The target is the cobalamin biosynthesis protein CbiX from Comamonas, or possibly one domain of it.

Target sequence: MPSPSSATGLILLSHGSKDPVWRRNAEHLLAQVQQAQPAAAVACAYLDWCEPPLGPAVAQLLQSHPQLTHITIWPLLFGVGKHASEDIPALVEELAPRYPQLQLRIAPAMGEDARVIQLLADMAGGYLQGKLQG

Starting nanobody, numbered sequentially along the chain: QVQLQESGGGLVQAGGSLRLSCAASGNTFTIYYSGWYRQAPGKEREFVAGINEDGDTNYADSVKGRFTISRDNAKNTVYLQMNSLKPEDTAVYYCAVLIAPPDEDFYYVFYWGQGTQVTVSS

Computed backbone of the complex, before any changes:
Amino acid sequence: MPSPSSATGLILLSHGSKDPVWRRNAEHLLAQVQQAQPAAAVACAYLDWCEPPLGPAVAQLLQSHPQLTHITIWPLLFGVGKHASEDIPALVEELAPRYPQLQLRIAPAMGEDARVIQLLADMAGGYLQGKLQG
Amino acid sequence: QVQLQESGGGLVQAGGSLRLSCAASGNTFTIYYSGWYRQAPGKEREFVAGINEDGDTNYADSVKGRFTISRDNAKNTVYLQMNSLKPEDTAVYYCAVLIAPPDEDFYYVFYWGQGTQVTVSS
């Protein structure tokens, strides 16, 4: 993983849900990232239902890390769909003029990452063998 | 790496016309969205016009009927035809693109141009 030489922030972008229990996974991921990299500029944001949405999340991240020059938005979505192809780009187009000195970037959705797929395949193998116990 | 170069700005009398161009250069990329934005001194940068990959256009209310965005995909160039210019249109105009870059680390990257000054005299 390359070091963040350009003062890069990361937004963990989840769909959100009316049931607040569903954001627990994004918050656990955030906590693990922060444990591994305590100075990291990372925050959660949600497409719907939950606070904060993308805009306020970016604003808060810049408030605490004013030196950022790049922000990567990582959609924590398994499927490739309308969010990845339409909704997230539209939010970036709307947000960009407020922060013209930032480069906004959208990573491939979580489910498109070969490393994620390999992890899930390994876990599936464990369930098929009846051995997967944390 | 993608670079944007705006051209076509300048000084024009009210009621006149200008055509802005923004050429995107670099290795293989796909432009998902192109837009024009403007920023007057002391104001935030604001949306003017946009065109998506399907050719659908959108305009700020203040420029509808006077400005037309278009593109030439063969040249990777987006244009803004500005007619019936008013002193209130005076600003630095920036083009912007959302691009699928040639490396696979990012699905889309948003790039700004350097800006071109448009001044409309009364």
């Amino acid at each position: 993983m390359p070091s963040p030489s350009s003062a890069t922030g990361l937004i963990l972008l989840s769909h959100g849900s009316k049931d607040p229990v569903w954001r627990r996974n994004a918050e656990h991921l955030l906590a693990q990232v922060q444990q591994a990299q305590p100075a990291a500029a990372v925050a959660c944001a949600y497409l719907d239902w939950c606070e904060p949405p993308l805009g306020p999340a970016v604003a808060q991240l810049l408030q605490s890390h004013p030196q950022l020059t790049h922000i990567t938005i990582w959609p924590l979505l398994f499927g490739v769909g309308k969010h990845a192809s339409e909704d997230i780009p539209a939010l970036v187009e709307e947000l960009a003029p407020r922060y013209p000195q930032l480069q906004l970037r959208i990573a491939p959705a979580m489910g498109e990452d070969a490393r994620v797929i390999q992890l899930l395949a390994d876990m599936a193998g464990g369930y098929l063998q009846g051995k997967l116990q944390g | 790496q993608v670079q944007l170069q705006e051209s076509g700005g300048g000084l024009v009398q009210a009621g006149g016309s200008l055509r802005l161009s923004c050429a995107a250069s670099g290795n293989t990329f796909t432009i998902y969205y192109s837009g024009w934005y403007r920023q007057a001194p002391g104001k935030e940068r604001e949306f003017v016009a946009g065109i998506n990959e399907d050719g659908d256009t959108n305009y700020a209310d203040s420029v509808k009927g006077r400005f037309t965005i278009s593109r030439d995909n063969a040249k990777n160039t987006v244009y803004l035809q500005m007619n019936s210019l008013k002193p209130e249109d005076t600003a630095v105009y920036y083009c912007a693109v959302l691009i699928a870059p040639p490396d696979e680390d990012f699905y889309y990257v948003f790039y700004w141009g350097q800006g071109t000054q448009v001044t409309v005299s009364s």

All structures and binding changes described here are computational predictions, not experimental observations.

## Candidate 1: Y32W+Y108D+Y111F

Y32W+Y108D+Y111F ranks far below the starting design, which serves as the template, and yields no reliable complex. In the template, Y32 of CDR1 hydrogen-bonds to the backbone of target S85, Y108 of CDR3 rests against target P89 and I106, and Y111 only grazes the target. Removing a hydroxyl and putting charge on a nonpolar patch are both plausible costs.

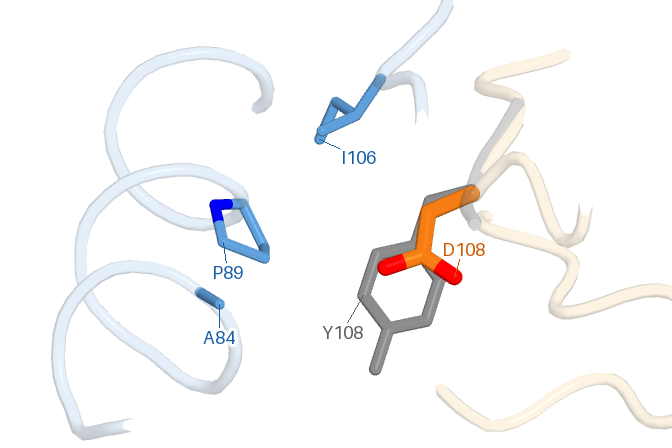
Y108D near target A84, P89 and I106, with the old side chain gray, the new one orange and target residues blue. Each close-up shows one of several predicted models, with close polar atoms joined by dashes; a bond that most other predictions lack is treated as absent in the text.

## Candidate 2: L98V+E104L+V109L

Predicted affinity falls sharply with L98V+E104L+V109L, all in CDR3, and the binding mode becomes uncertain. Template L98 meets target P89, V109 lies against target Q103 and R105, and E104 is peripheral. A shorter valine at 98 might miss the proline, but the replacements cannot be judged separately.

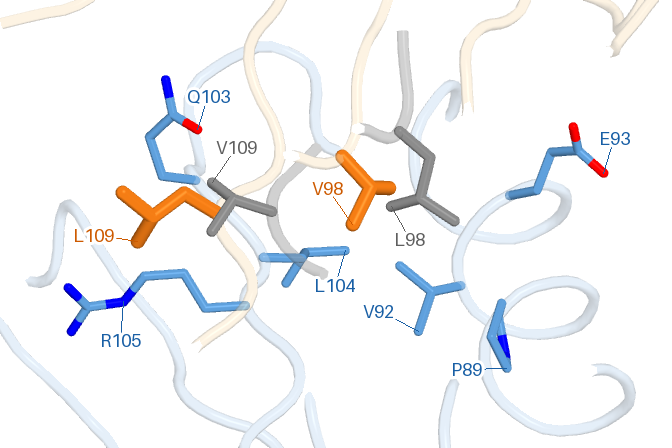
V109L and L98V near target P89, Q103 and R105.

## Candidate 3: Y33V+F106D+Y108S

Y33V+F106D+Y108S scores far below the template and cannot be placed with confidence. It removes the rings that cover target E93 (Y33), T72 and R105 (F106), and P89 and I106 (Y108). The smaller side chains probably bury too little surface.

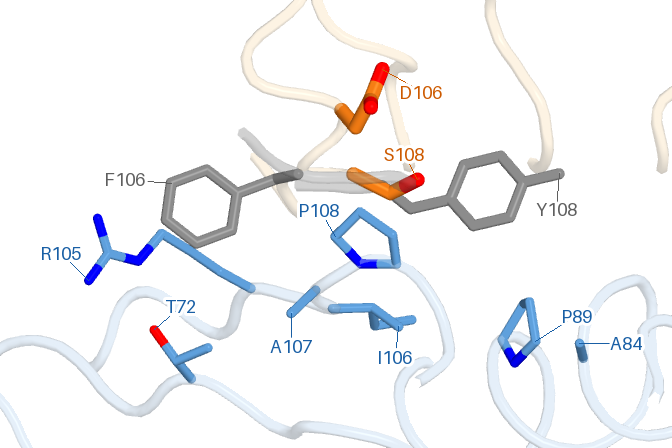
Y108S and F106D near target T72, P89, R105 and I106.

## Candidate 4: Y32L

Y32L lowers predicted affinity. Leucine cannot make the tyrosine's hydrogen bond to the backbone of target S85, and it only brushes target P89. This suggests that the site rewards a ring with a polar tip over a simple hydrophobic group.

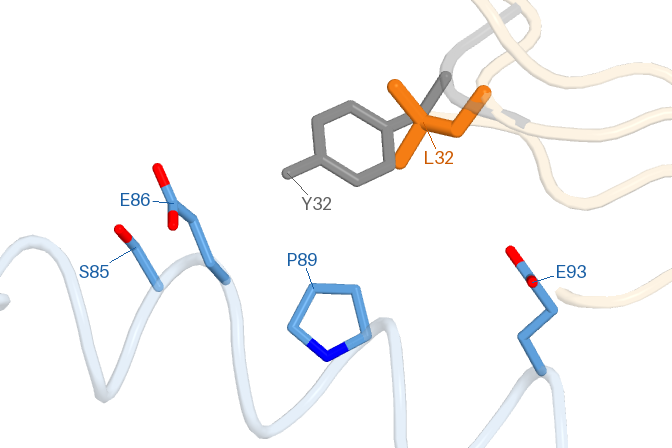
Y32L near target S85 and P89.

## Candidate 5: I99A+A100L+V109I

I99A+A100L+V109I ranks level with the template, which is retained. Binder positions 99 and 100 have no lasting target contact before or after, and I109 meets target Q103 and R105 as valine does. Elsewhere, binder Y107 gains contact with target A107 while binder Y108 leaves target P89, changes that may offset each other.

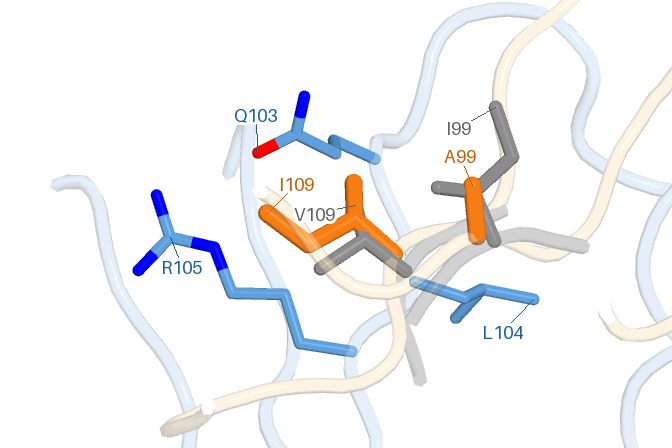
V109I and I99A, with target Q103, L104 and R105.

## Candidate 6: F110N

With F110N, predicted affinity drops steeply and no dependable complex emerges. Template F110, in CDR3, lies against V92, E93 and A96 of a target helix while its backbone hydrogen-bonds to L104 of a target strand. Small, polar asparagine presumably cannot fill the largely nonpolar space between them.

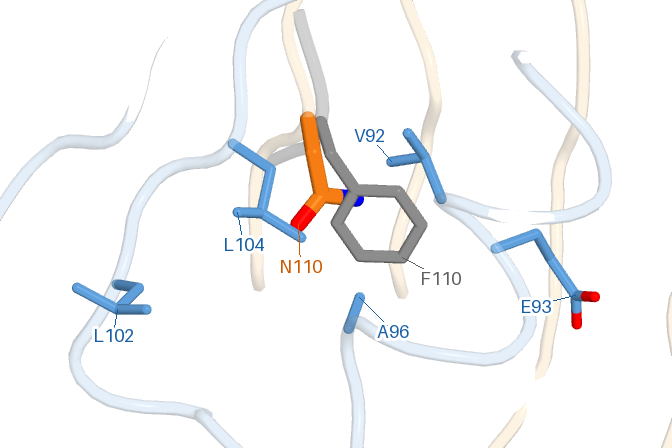
F110N near target V92, E93, A96 and L104.

## Candidate 7: Y32S+L98Q+D105N

Y32S+L98Q+D105N ranks far lower, without a trustworthy binding mode. Template Y32 and L98 both contact target P89, whereas D105 only skims target A107 and P108. Serine is probably too short to reach target S85, and glutamine is a more polar neighbour for the proline, though neither effect is isolated.

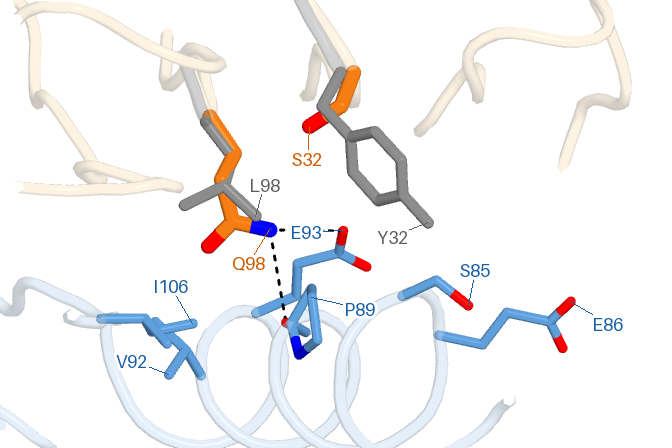
L98Q and Y32S near target S85 and P89.

## Candidate 8: Y107A

Y107A raises predicted affinity and becomes the template. This CDR3 residue pairs with target I106 through a backbone hydrogen bond, which alanine preserves. The ring thus appears dispensable, although the unchanged contacts do not explain the gain.

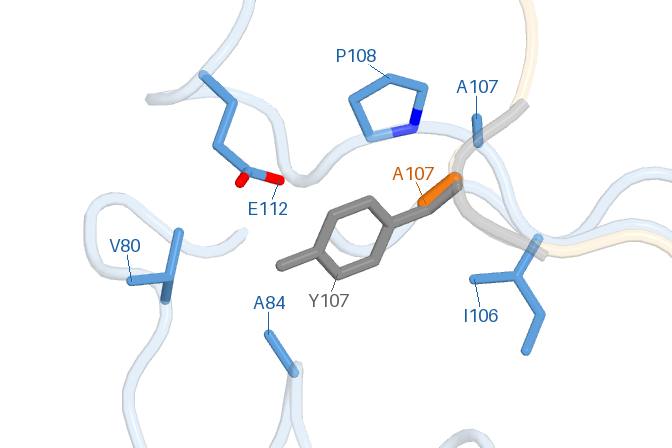
Y107A near target I106, A107 and P108.

## Candidate 9: Y32H+V109F+Y111L

Y32H+V109F+Y111L scores well below the new template, a large loss. H32 lacks the hydrogen bond to target S85 and meets the helix only faintly, F109 keeps target R105 but loses Q103, and L111 remains marginal. Binder F106 moves from target T72 and R105 to V80 and S85, binder A107 gains target P108, and framework R45 leaves target P97. The interface seems to shift, for which no single replacement can be blamed.

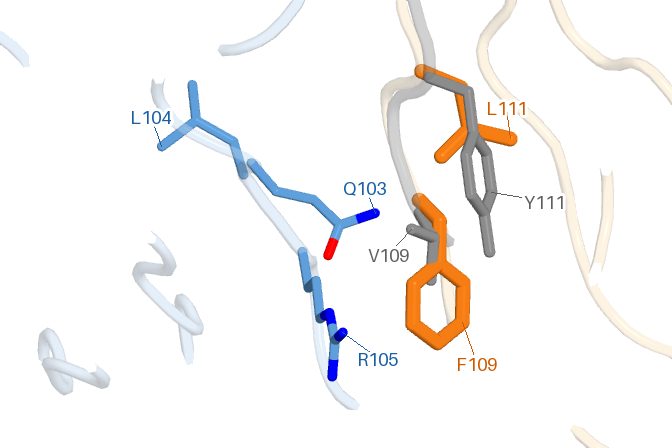
V109F and Y111L near target Q103, L104 and R105.

## Candidate 10: N52R+I99A+A100Q

N52R+I99A+A100Q ranks higher and is carried forward as the template. N52 of CDR2 has no stable target contact, but the longer, positive arginine forms a salt bridge with target E93, which binder L98 now also touches. Binder positions 99 and 100 stay out of contact. The salt bridge is the likeliest explanation, although N52R is not tested alone.

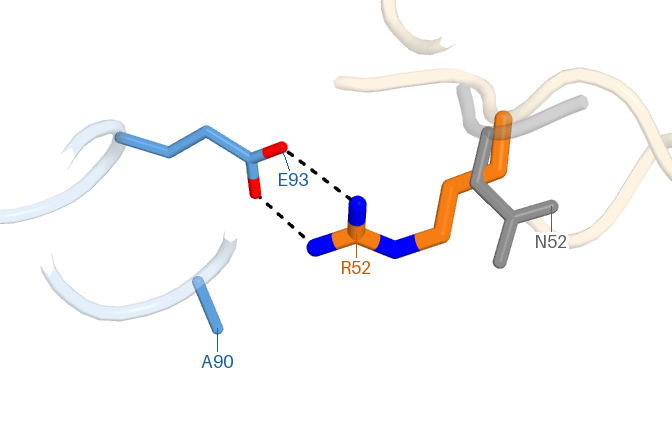
N52R near target A90 and E93.

## Candidate 11: N58K

N58K leaves predicted affinity essentially unchanged and is not kept. Neither side chain at this CDR2 position engages the target, suggesting that positive charge adds little without a partner in reach.

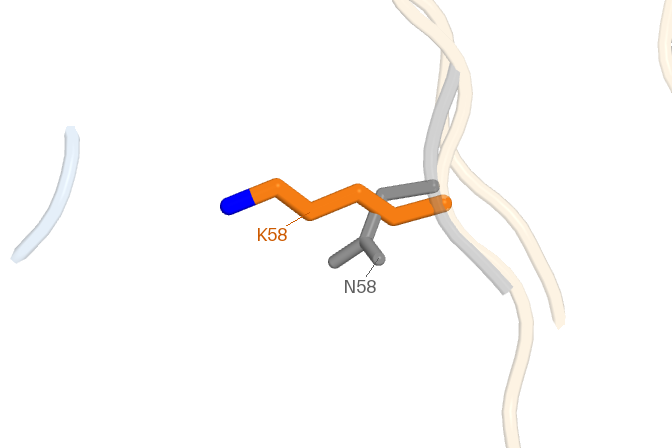
N58K, with no target residue close enough to draw.

## Candidate 12: F110H

F110H scores below the template. Histidine keeps the backbone bond to target L104 and contacts A96 and L104, but loses V92 and E93. Binder F106 also leaves target T72 and R105, and binder A107 trades its bond to target I106 for contact with P108. The smaller, more polar ring appears to be only a partial substitute for phenylalanine.

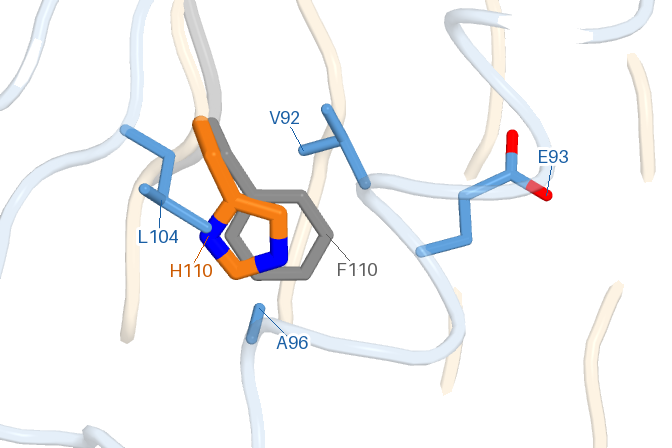
F110H near target V92, E93, A96 and L104.

## Candidate 13: Y33G+A107V+F110I

Predicted affinity falls far with Y33G+A107V+F110I, and the complex is no longer well defined. Glycine removes the side chain that covers target E93, valine adds branching where the backbone pairs with target I106, and isoleucine replaces the flat ring against target V92 and A96. Any of these could contribute.

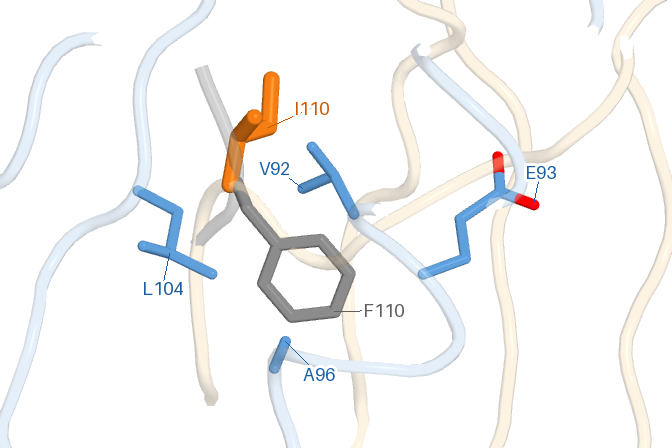
F110I, laid onto the template's pose, near target V92, E93, A96 and L104.

## Candidate 14: F106S

F106S ranks about equal to the template, which stays. Serine gives up target T72 and R105 for P108, while binder A107 loses its bond to target I106 and also meets P108. This stretch of CDR3 seems able to rearrange at little cost. Similar shifts accompany F110H, so that candidate's penalty more probably arises at position 110 itself.

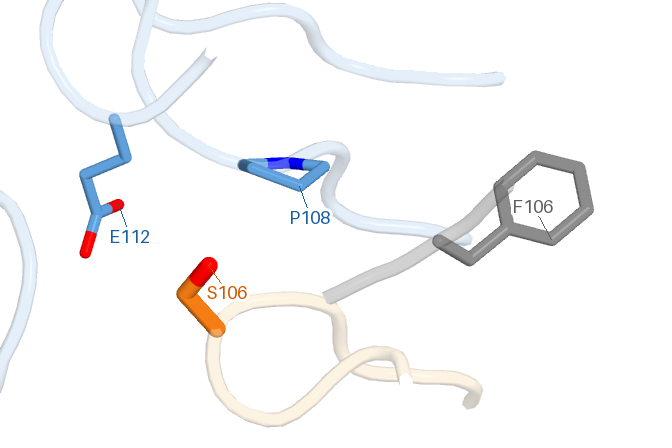
F106S, with the template laid onto the new pose, near target P108 and E112.

## Candidate 15: V109I

Alone, V109I scores on a par with the template and is not adopted. Both side chains lie against target Q103 and R105. Both are also β-branched, which suits strand pairing, and the extra carbon finds no new partner.

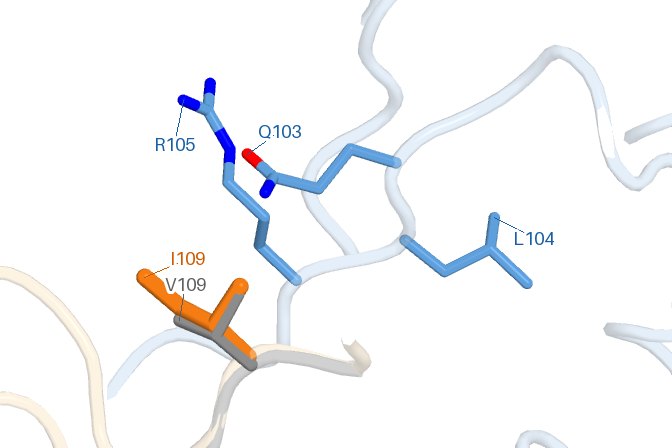
V109I near target Q103, L104 and R105.

## Candidate 16: Y33W+Y108W+F110A

Y33W+Y108W+F110A ranks much lower and gives no credible complex. Larger rings replace the tyrosines against target E93 and against P89 and I106, while alanine vacates the space beside target V92 and A96. Given the other results at binder position 110, losing that ring could be enough, so the tryptophans cannot be judged.

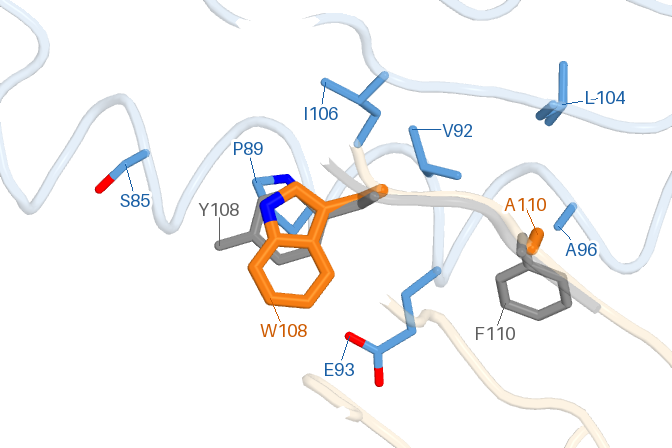
Y108W and F110A near target P89, V92, A96 and I106.

## Candidate 17: T28F

Predicted affinity holds steady with T28F, and the template is unchanged. This CDR1 position makes no persistent target contact with either residue, so the added ring apparently has nothing to cover.

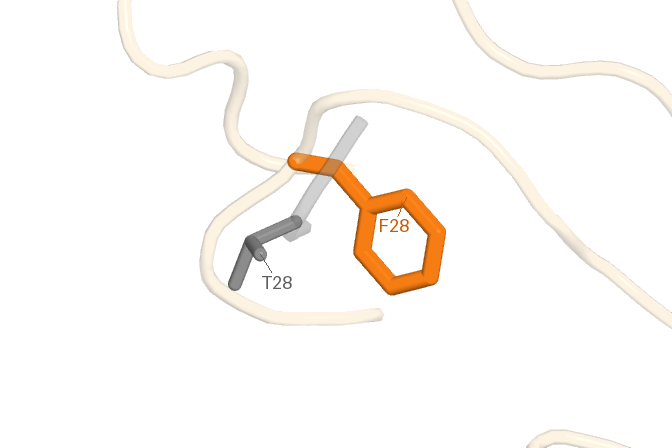
T28F, with no target residue near enough to draw.

## Candidate 18: V109W+F110Y+Y111F

V109W+F110Y+Y111F scores far below the template, leaving its placement unresolved. Tryptophan adds bulk where valine meets target Q103 and R105, tyrosine brings a hydroxyl to the site by target V92 and A96, and position 111 starts with little contact to lose. Crowding or a buried polar group could be responsible.

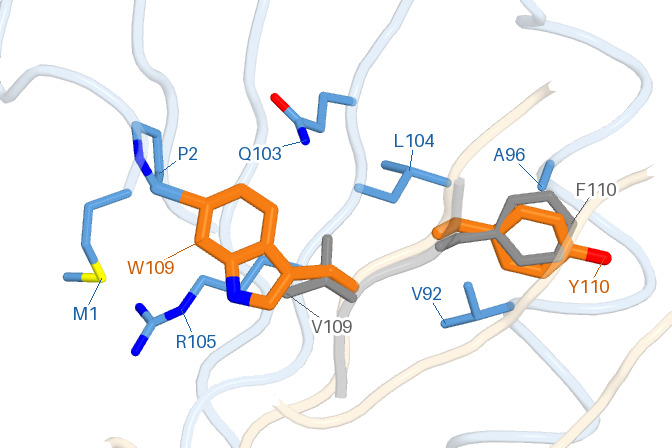
F110Y and V109W near target V92, A96, Q103 and R105.

## The resulting design

The best design is candidate 10, which carries N52R+I99A+A100Q+Y107A. It ranks far above the starting nanobody, and its interface is predicted with confidence.

Final sequence: QVQLQESGGGLVQAGGSLRLSCAASGNTFTIYYSGWYRQAPGKEREFVAGIREDGDTNYADSVKGRFTISRDNAKNTVYLQMNSLKPEDTAVYYCAVLAQPPDEDFAYVFYWGQGTQVTVSS

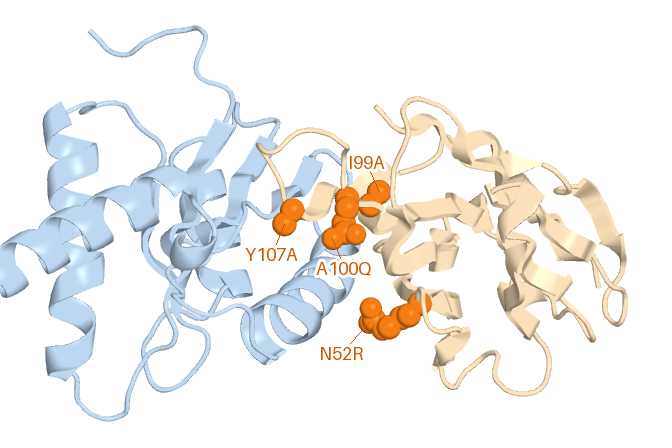
The final complex, with the target pale blue, the binder pale orange and side chains that differ from the start as orange spheres.

The predictions favor a binder that pairs CDR3 with the target strand at L104 and I106 while covering the neighbouring helix from S85 to P97. Binder position 110 is best served by phenylalanine against target V92, E93 and A96, and position 32 by tyrosine, which reaches target S85 and P89. Alanine is preferred to tyrosine at 107, valine or isoleucine suits 109, and arginine at 52 is the probable source of a gain at target E93.

Binder Y33, L98 and Y108 are prudent to keep, although they are only ever replaced in combinations. Framework Y37, R45 and W112, around target P97, are part of the interface but remain untested. Binder position 106 tolerates serine. The predictions argue against smaller or more polar residues at 110, against losing the tyrosine at 32 and, less certainly, against bulky rings at 109. Added charge or hydrophobic surface away from the target, as at 58 and 28, brings no predicted benefit.